Student: Which surface of the target does the binder cover?

Tutor: A patch of loops, strands and one helix on a CBS domain-containing protein from Gammaproteobacteria. The structures and binding effects are all computed, so none should be taken as a measurement.

Student: The target sequence is: MRSTAVKDHISKIHLVFNPDMDVTNAINKLVELKINAAPVVNDQGDVVGLLTERDCLSAALKSGYFAESVGKVSDFMSKDVRLIEADESILHVAEQAEHERLKQYLVLDENRLIGYLGHHEILKALIVLRGAV

The starting minibinder, 67 residues long, is: DEALEDFLYLFVNFLPINGPDDEKSKKIYKAFFRKNYGEVNGLSEEEADRLFDELMAKAAEILKKLQ

The predicted pose of the binder on its target:
């Protein structure tokens, strides 16, 4: 097993949003499926961002709890998401994320987007590599 | 093919969340499939669209069995 390769520790892409979708609807879908992030894809199929649980919390707080709509997915999504390769070391990625305050990564394998990493995925990987349950 | 299985799971989640009438979301998923599978594997747009439709039909069958 390649225990340090990023590809062994990613979250797979189980849901995709469009940038014009109402953010409240996107939040509901993430919560319903228990998914912590989803790529945002435009009409041409390009990934233009990542909508995360943190982004959703920001949107929910700005709604004031009772607002019916607060804006579009593109208003709240993370746009500054770093691209990394599937064979990079998760340990080096964890150090980089801590030093540079990077929160989210999209993971490519030979030009195919295969998943993403956030703090959740990185922490799980560090636990597994230390032998903890 | 692991990539196709990944897309099949993506499409299985699409159907109950977006419903059969959400053509806007379906267009986004089709464009994503074209870029992330079709182009990567050297398929024409027509070939990618046919495969997309086949995978969506398969996803629908899987959901019926999970009722």

The first candidate mutates the binder with Leu10Phe, Tyr29Arg and Phe32Asp. Leu10 lies along target Ile13 to Val16, Tyr29 hydrogen-bonds to the target's Val16 backbone, and Phe32 covers target Val16, Val41 and Leu113. What happens?

Tutor: The set is predicted to be severely damaging, with no reliable binding pose. Placing charges against a hydrophobic patch is a likely cause.

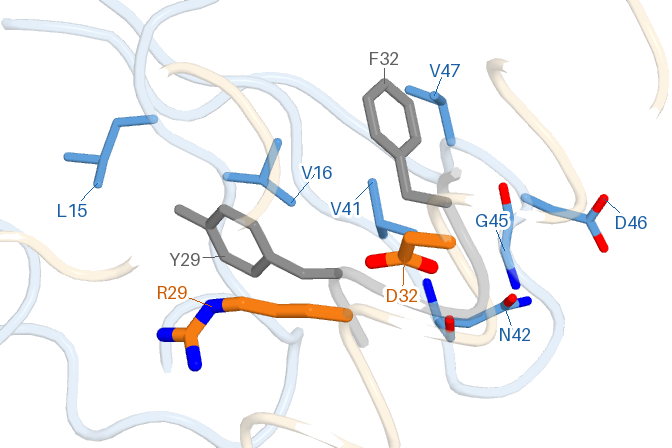
Phe32Asp and Tyr29Arg overlaid on the earlier pose near target Val16 and Val41, with old side chains gray, new ones orange and target residues blue. In every panel, a dashed line is a polar contact in that particular model; the discussion ignores those that don't recur across predictions.

Student: What about Ser25Tyr, Ile28Lys and Tyr29Trp? Ser25 grazes target Asn18 and Met21, Ile28 rests on target Asn18, Val41 and Asp43, and Tyr29 holds target Val16.

Tutor: They are computed to be strongly unfavorable. The binder cannot be placed confidently, perhaps because added bulk and charge disrupt its second helix's fit.

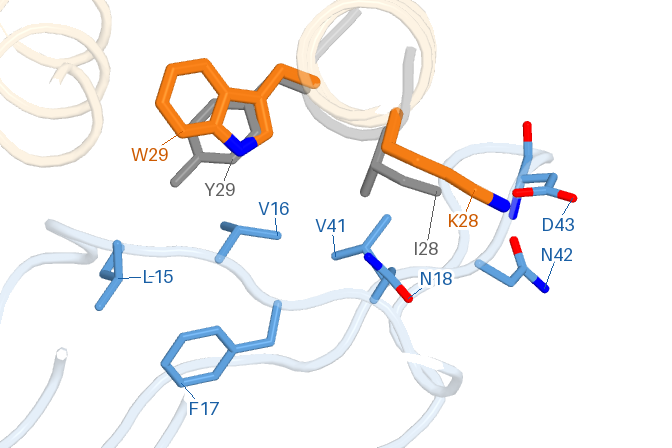
Ile28Lys and Tyr29Trp overlaid on the earlier pose near target Val16, Asn18 and Val41.

Student: And Leu10Tyr, Ile28His and Ala31Asn? Leu10 and Ile28 pack as before, while Ala31 skims the target's Asn42 to Gly45 loop.

Tutor: These are predicted to diminish binding sharply. No dependable pose emerges; making three nonpolar positions more polar may be responsible.

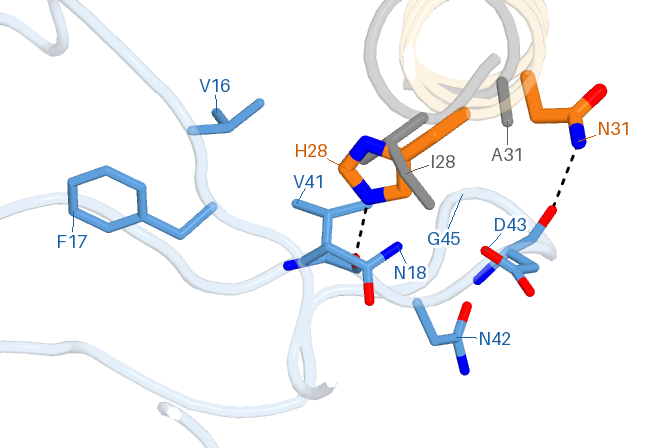
Ile28His and Ala31Asn beside target Val41, Asn42 and Asp43.

Student: How about Ile17Val and Asn18Phe? Ile17 touches target Leu15, Lys29 and Leu33, and binder Asn18 hydrogen-bonds to that lysine.

Tutor: The pair is predicted to boost binding, so this becomes the template, the design that further mutations build on. Val17 keeps those partners, and its backbone hydrogen-bonds to target Lys29. Phe18 nestles against target Leu15, Phe17, Met21 and Lys29, probably burying more hydrophobic surface.

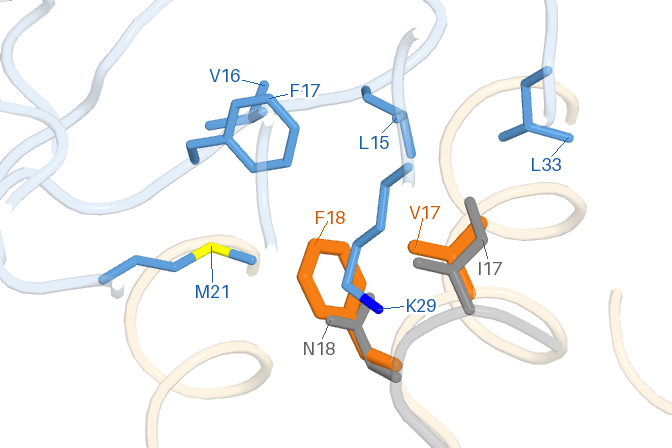
Ile17Val and Asn18Phe against target Leu15, Phe17, Met21 and Lys29.

Student: Next come Leu10Met, Lys27Asp and Phe32Met. Leu10 and Phe32 share target Val16, and Lys27 brushes target Asp43.

Tutor: This candidate is computed to be highly unfavorable. Met10 retains only target Ile13, Met32 loses target Leu113, and Asp27 makes no lasting contact. Flexible methionines may fill these sites poorly.

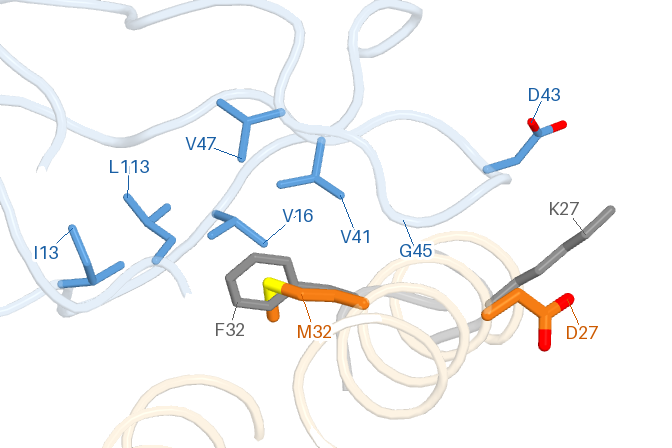
Phe32Met and Lys27Asp with target Val16, Val41 and Asp43.

Student: What of Phe18Pro, Asn36Gln and Val40Leu? Phe18 sits by target Met21, Asn36 touches target Leu113 and bonds to its backbone, and Val40 meets target Arg112.

Tutor: Together they are predicted to diminish binding. Gln36 keeps the bond and Leu40 adds target Asn111, but Pro18 disengages, which probably outweighs that addition.

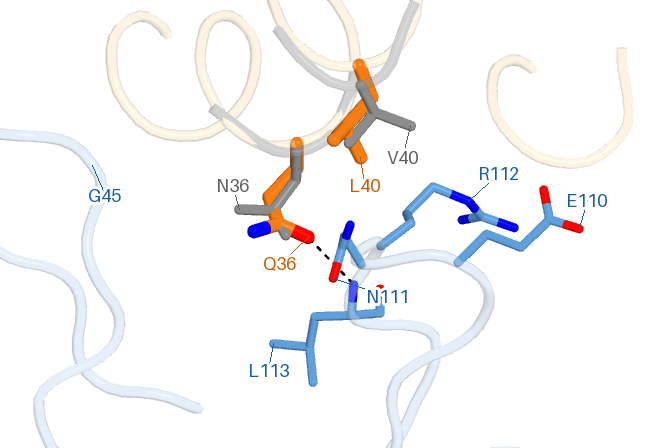
Asn36Gln and Val40Leu beside target Asn111, Arg112 and Leu113.

Student: And Glu2Asp with Leu10Ala? In the template, Glu2 only grazes target Lys12, while Leu10 spans target Ile13 to Val16.

Tutor: They are predicted to be tolerated, with little change, and the template stays. Asp2 has no stable partner, and Ala10 touches only target His14. The contacts don't explain why losing that packing costs so little.

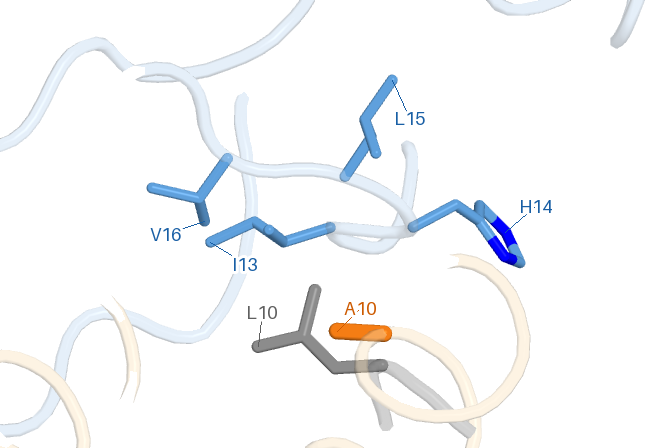
Leu10Ala beside target Ile13 to Val16.

Student: How do Phe18Asp, Asn36Gln and Lys64Ala fare? Phe18 lies against target Phe17 and Met21, Asn36 bonds to target Leu113, and Lys64 has no steady partner.

Tutor: The combination is computed to be unfavorable. Gln36 preserves its contacts and Ala64 makes none. Asp18 loses the ring's packing, plausibly because a carboxylate suits that greasy patch poorly.

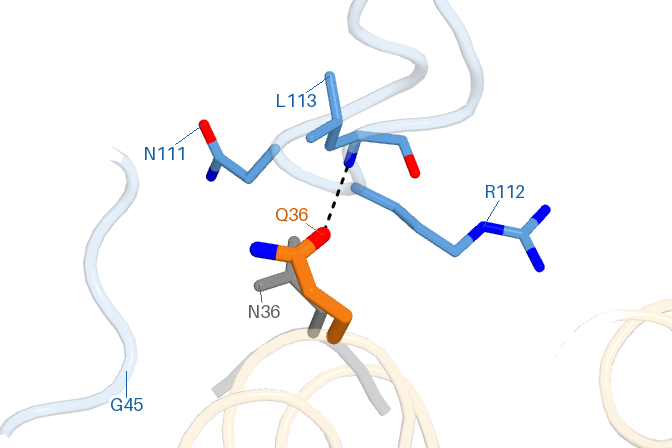
Asn36Gln near target Arg112 and Leu113.

Student: Take Phe18Leu, Phe32Asn and Asn36His. Phe18 touches target Met21, and the other two meet target Leu113.

Tutor: That is predicted to be very damaging, leaving no trustworthy pose. Removing both aromatic rings may weaken two hydrophobic anchors at once.

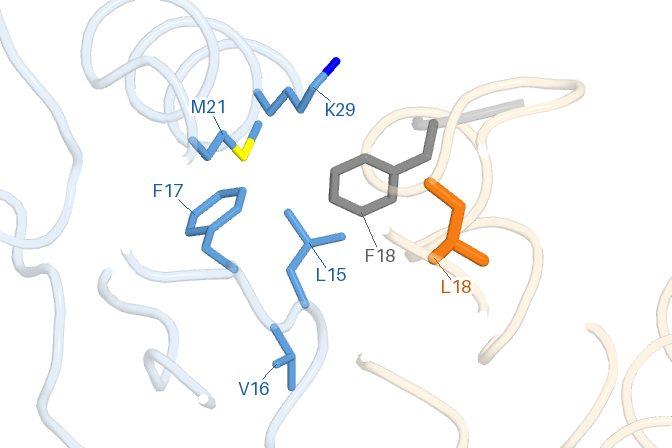
Phe18Leu overlaid on the earlier pose near target Phe17 and Met21.

Student: What about Phe18Tyr, Lys27Val and Tyr29Gly? The old residues contact the target's Met21 patch, Asp43 (lightly) and Val16, respectively.

Tutor: They are predicted to diminish binding greatly. Tyr18 keeps target Met21 and bonds to the target's Asn18 backbone, Val27 leans on target Asp43, and Gly29 loses contact. Deleting binder Tyr29's side chain probably hurts, and glycine may also loosen the helix.

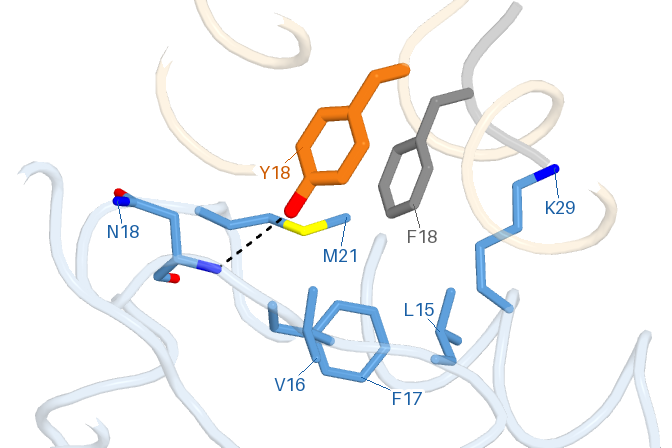
Phe18Tyr beside target Asn18 and Met21.

Student: Suppose Phe18Tyr comes with Ala3Glu and Tyr29Leu instead? Ala3 rests on target Arg112, and the two rings start as before.

Tutor: This version is computed to be unfavorable. Glu3 forms a salt bridge with target Arg112, but Leu29 hardly reaches target Val16, and Tyr18 again trades packing for a hydrogen bond. The new polar contacts apparently fail to compensate.

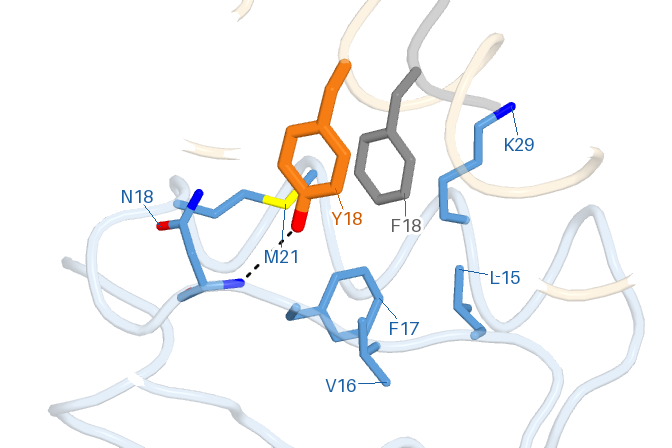
Phe18Tyr among target Phe17, Asn18 and Met21.

Student: And just Phe18Asp and Asn36Gln, at the positions touching target Met21 and Leu113?

Tutor: They are predicted to be damaging, as they are with Lys64Ala included. Gln36 holds its bond while Asp18 makes no stable contact, again pointing toward the missing ring.

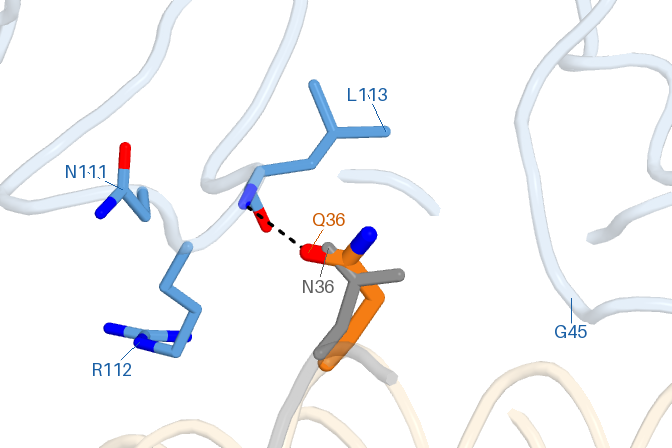
Asn36Gln with target Gly45 and Leu113.

Student: What do Lys24Ile and Ala31Leu do? Lys24 skims target Asn18 and Asp20, and Ala31 the loop around target Asp43.

Tutor: The pair is computed to be strongly unfavorable. Ile24 has no steady contact, and Leu31 presses on target Asp43. Crowding that polar loop is possible, though the contacts hardly explain so large an effect.

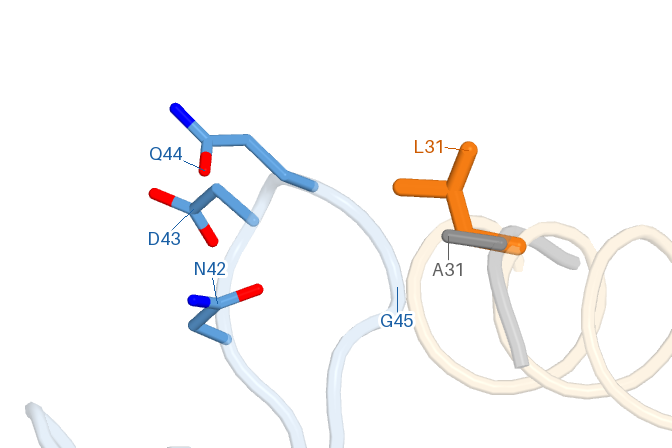
Ala31Leu beside target Asn42 to Gly45.

Student: Consider Glu2Phe, Asp6Lys and Phe32Tyr. Glu2 brushes target Lys12, Asp6 forms salt bridges with target Lys12 and Arg112, and Phe32 covers target Val16, Val41 and Leu113.

Tutor: These are predicted to diminish binding steeply. Phe2 finds no partner, Lys6 loses both bridges, and Tyr32 loses target Leu113. Repulsion at binder position 6 is a plausible contributor.

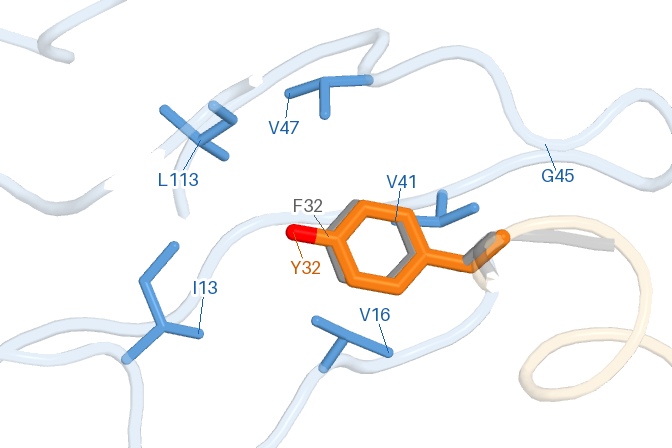
Phe32Tyr with target Val16, Val41 and Leu113.

Student: How about Ser25Met, Asn36Gln and Val40Leu? Ser25 grazes target Asn18, Asn36 bonds to target Leu113, and Val40 touches target Arg112.

Tutor: This candidate is predicted to be advantageous and becomes the template. Met25 lies against target Phe17 and Asn18, Gln36 keeps the backbone bond, and Leu40 reaches target Asn111 as well as Arg112. The extra packing probably helps, though no single mutation can be credited.

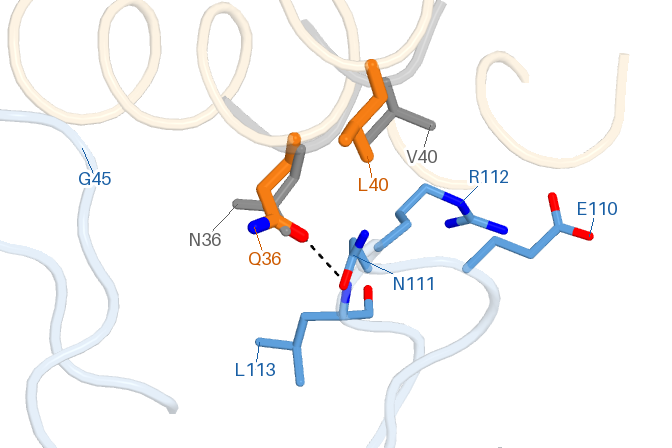
Asn36Gln and Val40Leu near target Asn111, Arg112 and Leu113.

Student: Then Phe18Asp, Lys30Arg and Gln36Asn? Phe18 now touches target Phe17, Met21 and Lys29, Lys30 has no steady partner, and Gln36 bonds to target Leu113.

Tutor: The change is computed to be unfavorable. Asn36 keeps the bond and adds packing, but neither Arg30 nor Asp18 engages the target. Losing the ring remains the likeliest cause.

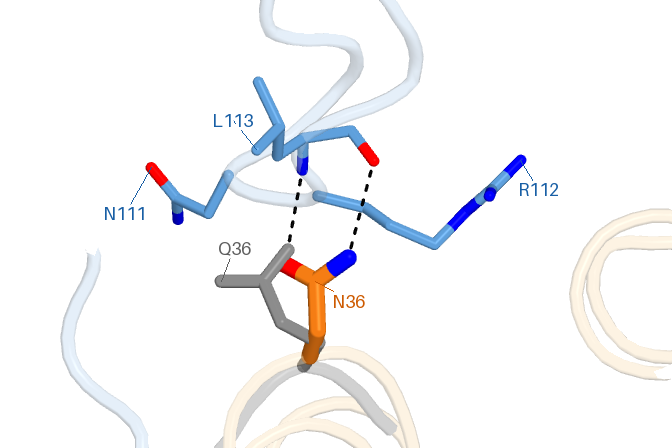
Gln36Asn beside target Arg112 and Leu113.

Student: What of Tyr9Glu, Pro16Arg and Leu55Val? Tyr9 rests on target Lys12 and His14, hydrogen-bonding to the histidine; the others make no lasting contact.

Tutor: They are computed to be favorable, giving a new template. Glu9 keeps that bond, Arg16 brushes target Glu32 and Leu33, and binder Asn13 gains packing on target Leu33. Better charge matching or removing a helical proline could contribute.

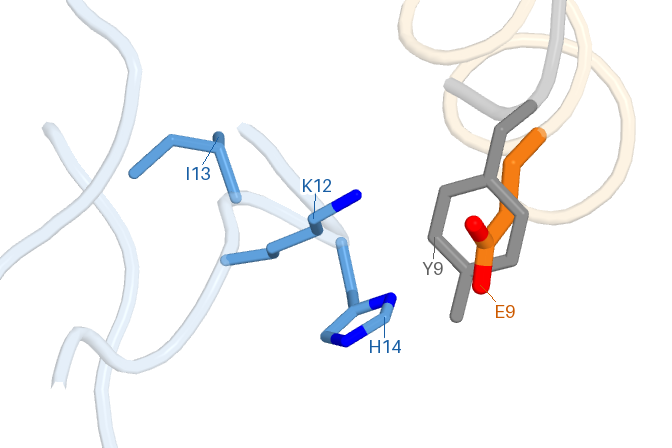
Tyr9Glu near target Lys12 and His14.

Student: And Gln36Trp with Leu40Val? Gln36 bonds to the target's Leu113 backbone, and Leu40 meets target Asn111 and Arg112.

Tutor: The pair is predicted to be about neutral, so the template stands. Trp36 bonds to the target's Gly45 backbone and lies against target Leu108 and Leu113, while Val40 makes only glancing contact. Gains and losses may cancel.

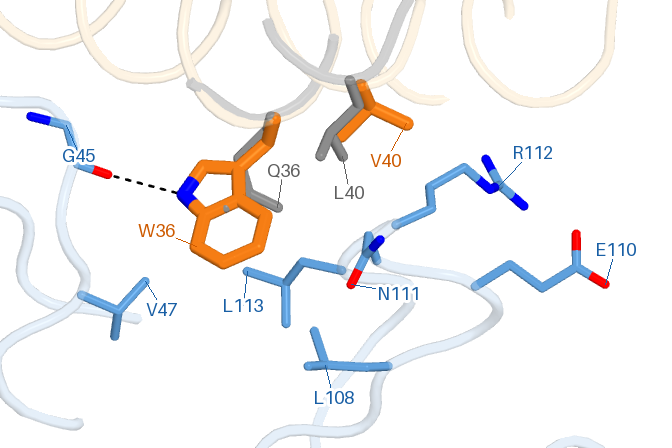
Gln36Trp and Leu40Val with target Gly45, Leu108, Arg112 and Leu113.

Student: Which design is best overall?

Tutor: The template carrying Tyr9Glu, Pro16Arg, Ile17Val, Asn18Phe, Ser25Met, Asn36Gln, Val40Leu and Leu55Val. It is predicted to bind far better than the start, with a confidently modelled interface.

Its sequence is: DEALEDFLELFVNFLRVFGPDDEKMKKIYKAFFRKQYGELNGLSEEEADRLFDEVMAKAAEILKKLQ

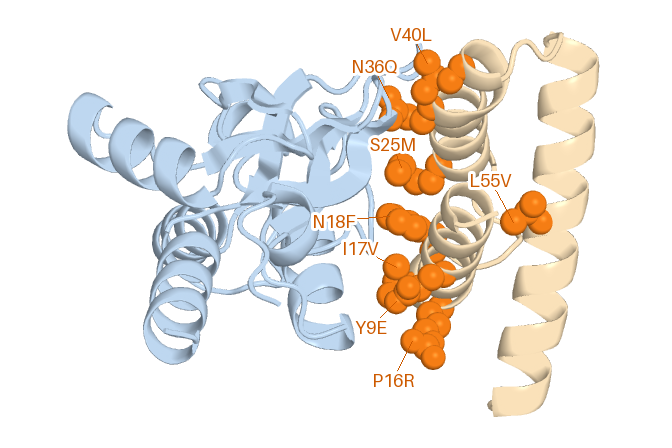
The final complex, with the target pale blue, the binder pale orange and side chains that differ from the start as orange spheres.

Student: So what does this target want from a binder?

Tutor: The predictions favor a hydrophobic center: binder Val17 and Phe18 over target Leu15, Phe17, Met21 and Lys29, and binder Ile28, Tyr29 and Phe32 over target Val16 and Val41, with the tyrosine bonding to the backbone. Binder Met25 and Leu40 extend that packing.

Around it, they favor an acidic binder residue 6 for target Lys12 and Arg112, and hydrogen-bonding side chains at binder positions 9 and 13 for target His14. Binder position 36 accepts asparagine, glutamine or tryptophan, each bonding to target backbone, and position 10 accepts leucine or alanine.

They disfavor candidates that replace binder Phe18, Tyr29 or Phe32, make position 28 polar, enlarge Ala31, put a ring at position 10 or reverse Asp6's charge. Because the mutations come in groups, each positional preference remains an inference.